The starting design is a 93-residue helical minibinder, modelled against a bacterial peptidase whose sequence here may represent a single domain.

Target: MIKSFQHKGLERFFRTGSKAGIQAAHESRLRRQLARMDVAGRPEDMNLPGWDLHGLQGKEKGRLSVSVNGNWRMTFEFDGADAVLVDYEDYH

Starting design: MKREEAIAKVRKLDKEFRKLMDKYVKKKMAEGMTKKEAVKDAARNTPAWSIVLLYPLPADIEKDIEEATEKNLKEYEKMFKAAIKALKELLKQ

Modelled complex:
Amino acid sequence: MIKSFQHKGLERFFRTGSKAGIQAAHESRLRRQLARMDVAGRPEDMNLPGWDLHGLQGKEKGRLSVSVNGNWRMTFEFDGADAVLVDYEDYH
Amino acid sequence: MKREEAIAKVRKLDKEFRKLMDKYVKKKMAEGMTKKEAVKDAARNTPAWSIVLLYPLPADIEKDIEEATEKNLKEYEKMFKAAIKALKELLKQ
């Protein structure tokens, strides 16, 4: 289950469907990734073709990343079976 | 043409996968599980658990297949085949 977000626009999208805080072109992908994350019980459940699940390094060690589109990614952590601190960012 | 053939193959496997999952979920619910518990039980007992967890999300699977590259479609094919094999073995028990 998703318990917390770092990105307010993404949180509003998850809770209400409002696209105001996200890229409109990412709507379908973000919805599918969030729906999957909400039922995931462990990080490996996010390992789907084309999502490029991987752990981050350095100061973000312990965080995981999946690709949204282009340079955009969704990052998160798992606390037991729950996804927490979910963020959505342009990474170049 | 080649990508469309790969999509058609994965869709066919998804259809077979869904039939087996329907049987498994029905069996587990008759034993007292909820649908959600039955899906989680299937995921714990198959090596392709990430595909099994998509069972309740058929529109999302279809969208992912439609957007997938040929490389990703080959990966989906492998995952669906593994899930189908495991579900057939579980249903024998």

The binder lies across an arginine-rich target helix and a nearby loop. In binder helix 3, W49 rests against target E44, S50 makes a backbone hydrogen bond to target R36, L53 meets target R36 and D45, and L54 meets target L48. Binder D60 forms a salt bridge with target R31, while binder D64 and E67 pair with target R32, which binder K63 also touches. In binder helix 5, N72, E75, Y76 and M79 gather around target P49.

All structures and binding changes described here are computational predictions, and none has been checked by experiment. Each swap is made on the best design so far and is carried forward only where stated.

## Design 1: W49P

W49P greatly improves predicted binding and is carried forward. The proline in binder helix 3 still touches target E44, as the tryptophan did, and neighbouring binder S50 gains contact with target D45 and N47. Removing the bulky ring probably lets this part of the helix settle closer to the target.

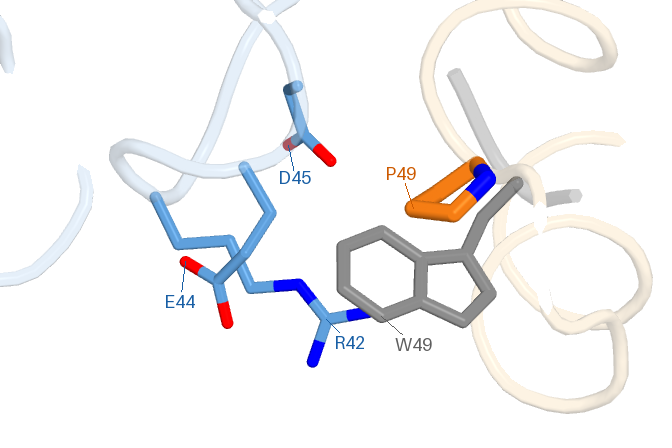
W49P near target R42, E44 and D45, with the old side chain in gray, the new one in orange and target residues in blue. The close-ups each come from a single predicted structure, whose polar contacts are dashed; some don't hold up in repeat predictions, and the text doesn't count them.

## Design 2: D64T

Predicted binding is sharply reduced by D64T. The aspartate in binder helix 4 forms a salt bridge with target R32, whereas neutral threonine only grazes it. Binder S50 also loses contacts with target D45 and N47, and binder L54 with target R36, suggesting that the charge pair helps seat helix 3 as well.

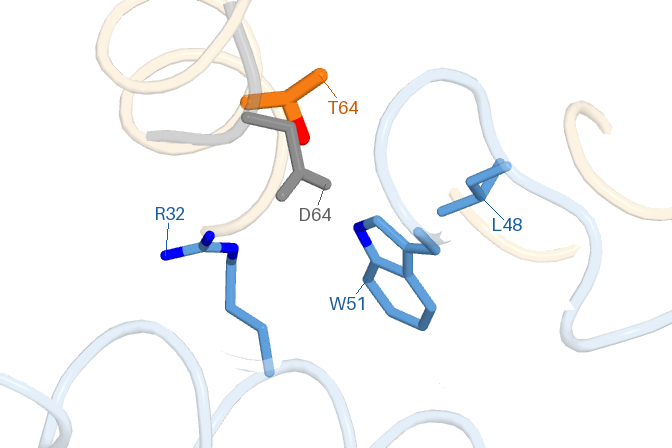
D64T with target R32, L48 and W51.

## Design 3: S50Y

With S50Y, predicted binding is reduced. The serine fits among target D45, N47 and L48 and hydrogen bonds with target R36 and the N47 backbone. Tyrosine finds no lasting partner and is probably too large for the site. The binder shifts, and its V52 takes up a backbone hydrogen bond to target R36 while its D60 leaves target R31 and R32.

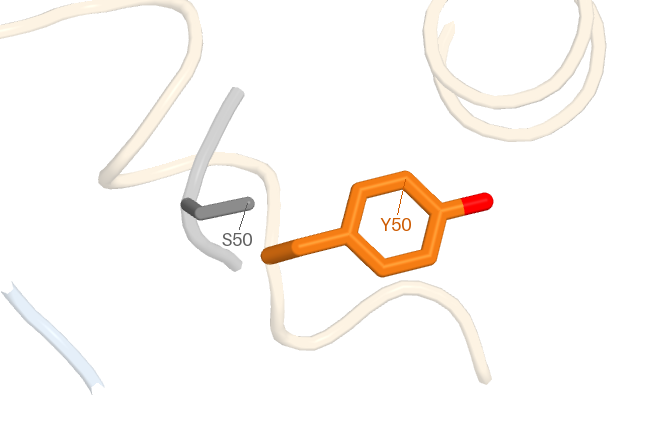
S50Y, with the old binder laid onto the new pose and no target residue near enough to draw.

## Design 4: L57M

L57M reduces predicted binding. Leucine in this binder loop rests against target A35, but methionine only brushes target A35 and V39. Binder S50 also loses its contacts with target D45 and N47, including the hydrogen bond to the latter. The longer, more flexible side chain may support the local fit less well.

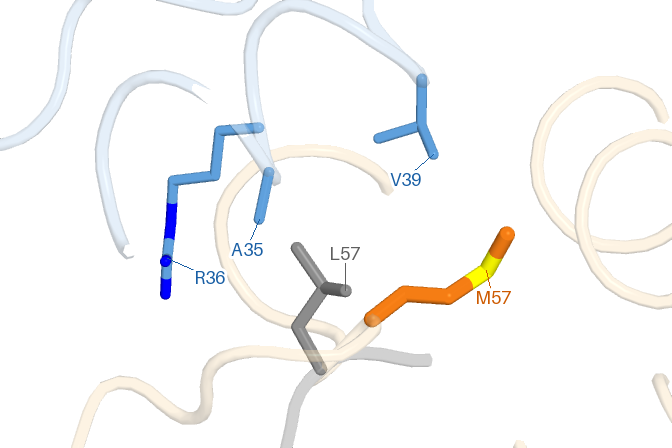
L57M beside target A35, R36 and V39.

## Design 5: E67P

A large reduction in predicted binding follows E67P. The glutamate in binder helix 4 forms salt bridges with target R29 and R32, while proline touches target G50 in an altered pose. Binder K36 gains a salt bridge with target D38, but binder S50 loses its hold on target D45 and N47. Both the missing charge and proline's tendency to disrupt helices could contribute.

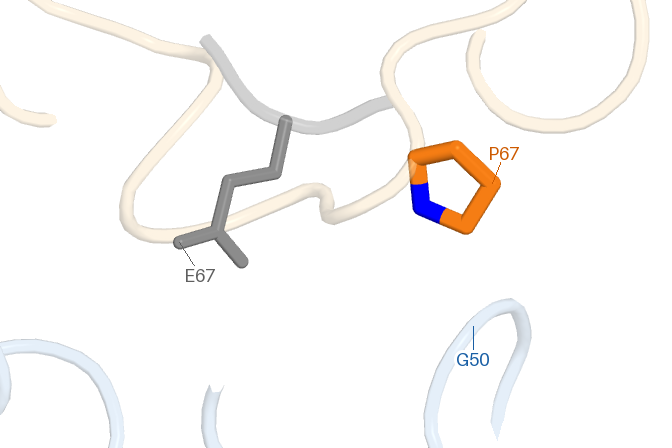
E67P near target G50, with the old binder laid onto the new pose.

## Design 6: K63E

K63E improves predicted binding and joins W49P in the best design so far. Lysine in binder helix 4 places a positive charge against target R32. Glutamate keeps that contact, hydrogen bonds to target S28 and takes over the salt bridge to target R31 from binder D60. An acidic side chain plausibly suits these basic surroundings, although the new hydrogen bond may also matter.

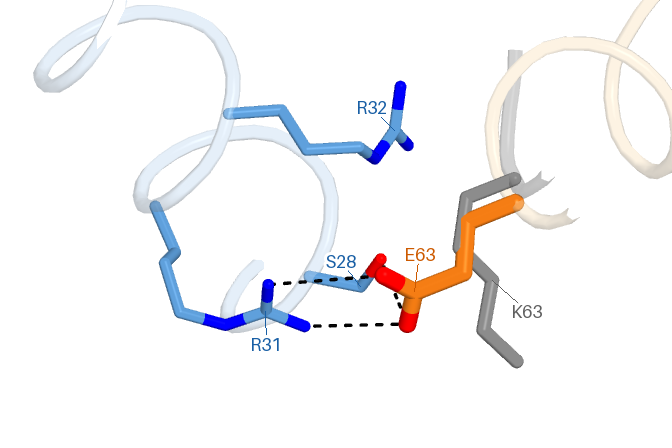
K63E among target S28, R31 and R32.

## Design 7: P56L

Predicted binding is improved by P56L, which is also kept. Neither residue at this position in binder helix 3 touches the target consistently, so the effect appears indirect, perhaps through leucine's better fit to helical geometry. Binder K40 gains a hydrogen bond to the backbone of target V39, and binder S50 a backbone hydrogen bond to target R36, while binder L54 and D64 give up contacts with that arginine.

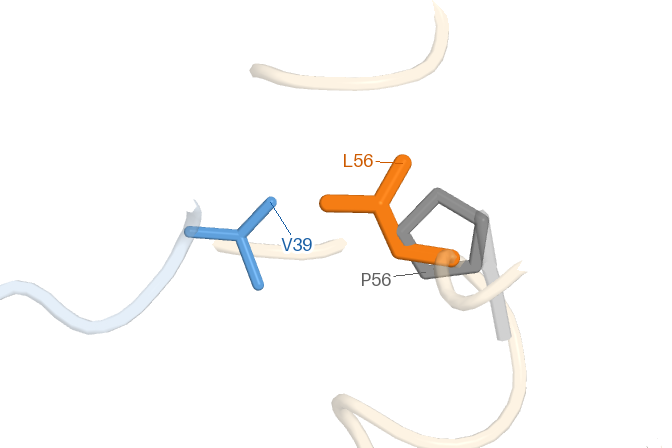
P56L with target V39.

## Design 8: P49G

P49G leaves predicted binding essentially unchanged, and the binder keeps its proline. That proline lightly touches target R42, E44 and D45, whereas glycine grazes only R42. Since a residue without a side chain does about as well, the earlier gain here probably owes more to removing tryptophan than to adding proline.

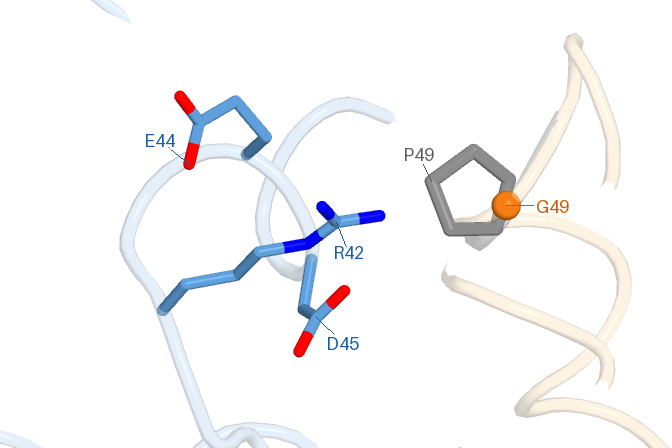
Binder P49G near target R42, E44 and D45.

## Design 9: E67M

E67M strongly reduces predicted binding. Methionine loses the salt bridges to target R29 and R32 and makes no persistent contact in their place. Binder D64 picks up target R29, but binder E63 loses its pairing with target R31. Because methionine is well suited to helices, this result points to the carboxylate as the important feature of position 67.

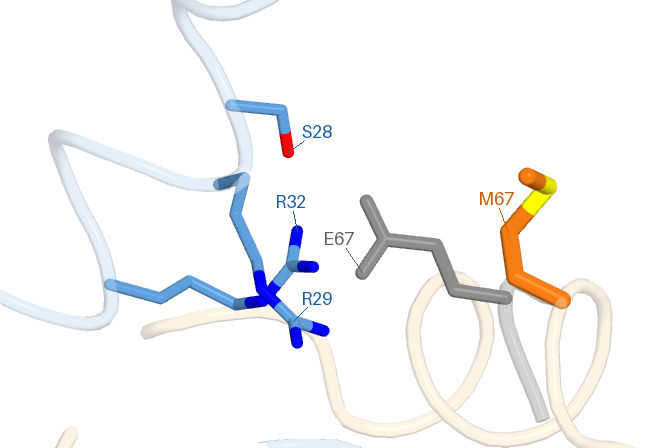
E67M alongside target S28, R29 and R32.

## Design 10: A43S

Predicted binding is about the same with A43S, which is not kept. Alanine in binder helix 2 just reaches target R42, and the serine variant makes a backbone hydrogen bond to it. Binder D60 gains a salt bridge with target R31, but binder K40 loses its bond to target V39, so the changes may cancel.

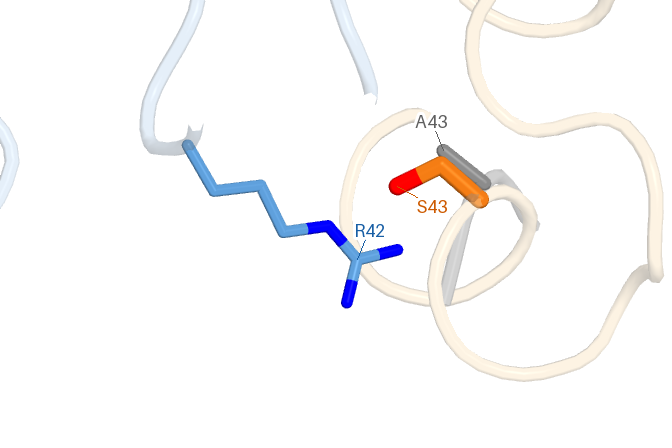
A43S next to target R42.

## Design 11: L57Q

L57Q makes no appreciable difference to predicted binding, so leucine stays. Where leucine lies against target A35 and R36, glutamine hydrogen bonds to the A35 backbone and to R36. Polar groups must shed water to form such bonds, which may explain why they bring no net gain over a snug nonpolar contact.

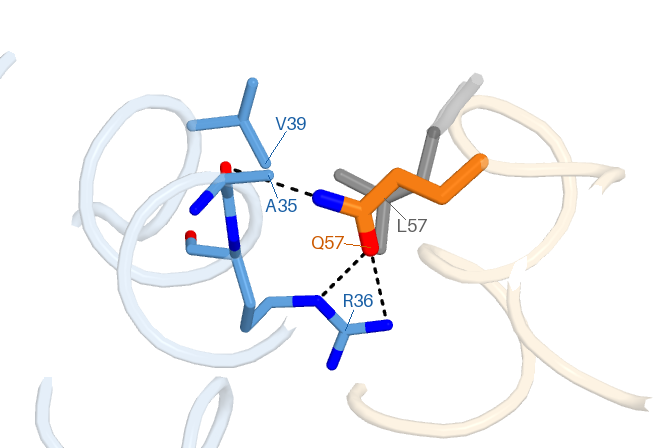
L57Q beside target A35, R36 and V39.

## Design 12: K40H

With K40H, predicted binding is effectively unchanged, and the swap is set aside. Histidine in binder helix 2 preserves lysine's hydrogen bond to the backbone of target V39 and adds contact with target A40. Either hydrogen bond donor seems adequate here.

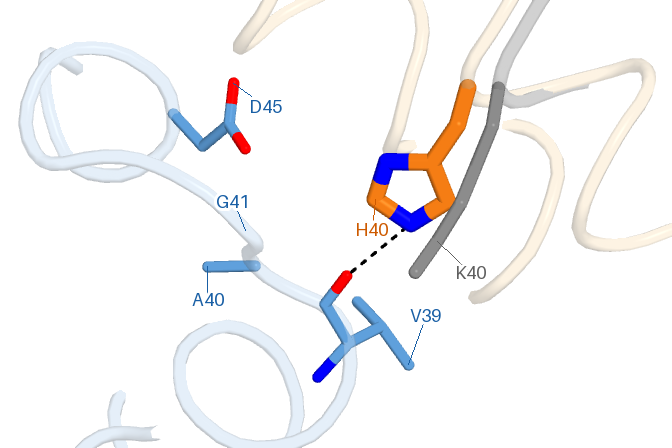
K40H with target V39, A40, G41 and D45.

## Design 13: Y76V

Predicted binding is greatly reduced by Y76V. Both residues, in binder helix 5, touch target P49, although binder E63 loses its salt bridge with target R31 after the swap. Aromatic rings stack favourably against proline, and the smaller valine probably covers it less well. Valine's weak preference for helices may add to the cost.

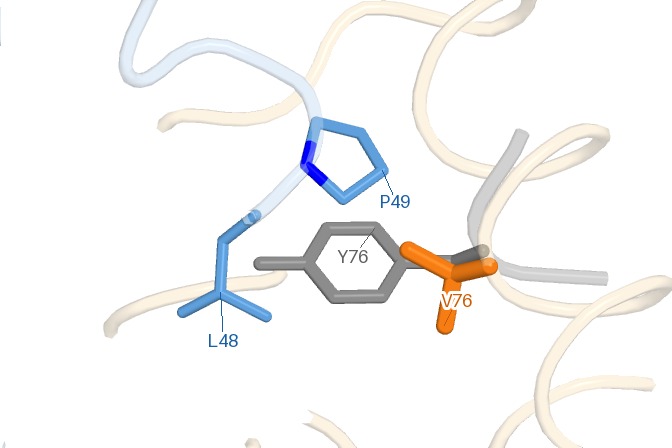
Y76V against target L48 and P49.

## Design 14: E63Q

E63Q leaves predicted binding roughly unchanged and is not carried forward. Glutamine gives up the salt bridge with target R31 but hydrogen bonds to target S28, R31 and R32. A neutral polar side chain can apparently stand in for the charge at this position.

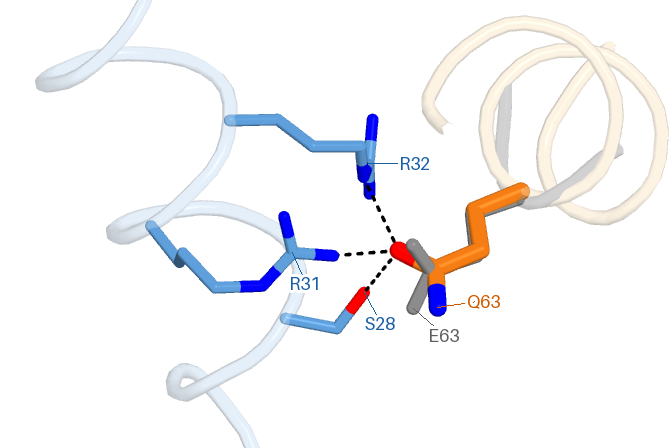
E63Q among target S28, R31 and R32.

## Design 15: S50V

The swap S50V reduces predicted binding. Valine retains the backbone hydrogen bond to target R36 and the contact with target L48, but it neither touches target D45 nor bonds to the backbone of target N47. Binder K40 also releases target V39. Taken with S50Y, this suggests that the site favours a hydroxyl on a short side chain.

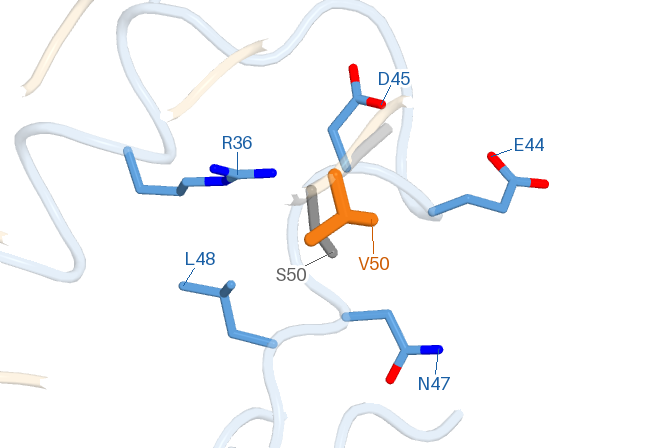
S50V with target R36, E44, D45, N47 and L48.

## Design 16: Y76Q

Predicted binding is reduced with Y76Q. Glutamine still meets target P49, and binder L53, L54 and D60 gain contacts with target arginines while binder K40 loses its bond to target V39. These contacts alone do not explain the decline, but loss of the aromatic ring would fit both swaps at position 76.

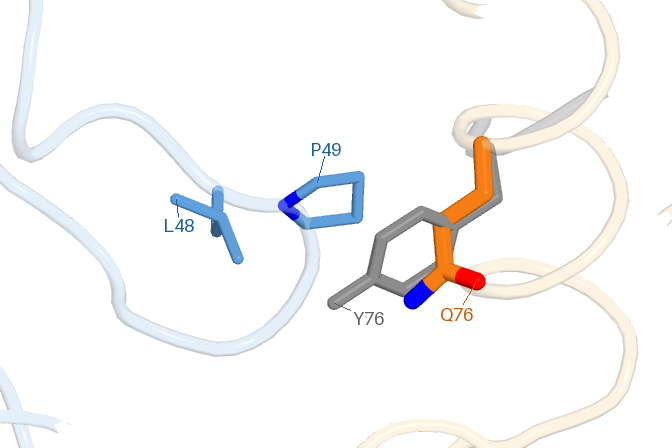
Y76Q against target L48 and P49.

## Design 17: E63K

E63K leaves predicted binding about the same, and glutamate is retained. Lysine touches target R32 without the bonds to target S28 and R31, while binder D60 resumes its salt bridge with R31 and may compensate. This reversal, now made in the presence of P56L, does not mirror the gain in design 6, and the contacts do not show why.

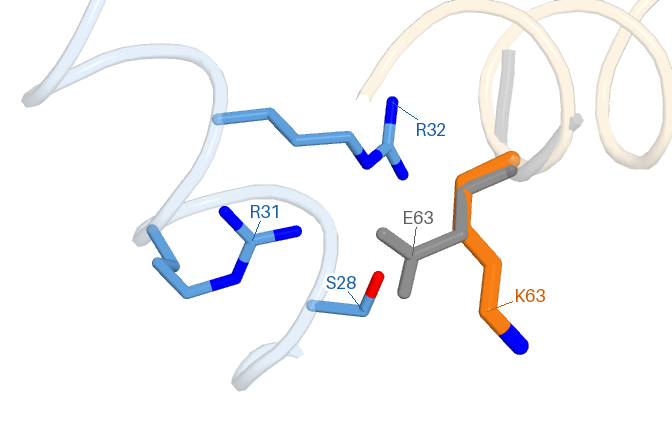
E63K among target S28, R31 and R32.

## The resulting design

The best design overall is W49P/K63E/P56L. Its predicted binding is greatly improved over the start, and its interface is modelled with confidence.

Final design: MKREEAIAKVRKLDKEFRKLMDKYVKKKMAEGMTKKEAVKDAARNTPAPSIVLLYLLPADIEEDIEEATEKNLKEYEKMFKAAIKALKELLKQ

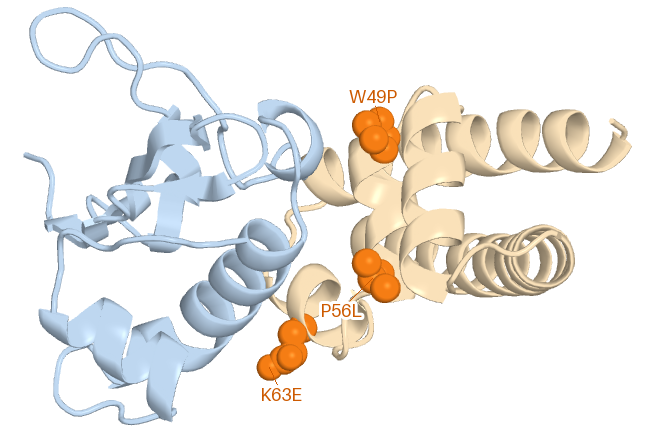
The final complex, with the target in pale blue, the binder in pale orange and side chains that differ from the start as orange spheres.

The predictions favour a binder that presents acidic side chains to the target's arginine-rich helix, with D64 facing target R32 and E67 reaching target R29 and R32. They also favour a small serine at binder position 50, bonded to the backbone of target N47, and an aromatic tyrosine at binder position 76, covering target P49 together with binder N72, E75 and M79.

Other binder positions allow more choice. Position 49 does well with compact proline or glycine, and position 56 prefers leucine to proline despite lacking a stable contact. In the final background, position 63 accepts glutamate, glutamine or lysine, position 57 leucine or glutamine, position 40 lysine or histidine, and position 43 alanine or serine. The predictions argue against tryptophan at binder position 49, larger side chains at 50 and methionine at 57, and most strongly against removing the negative charge at 64 or 67 or replacing the ring at 76 with valine.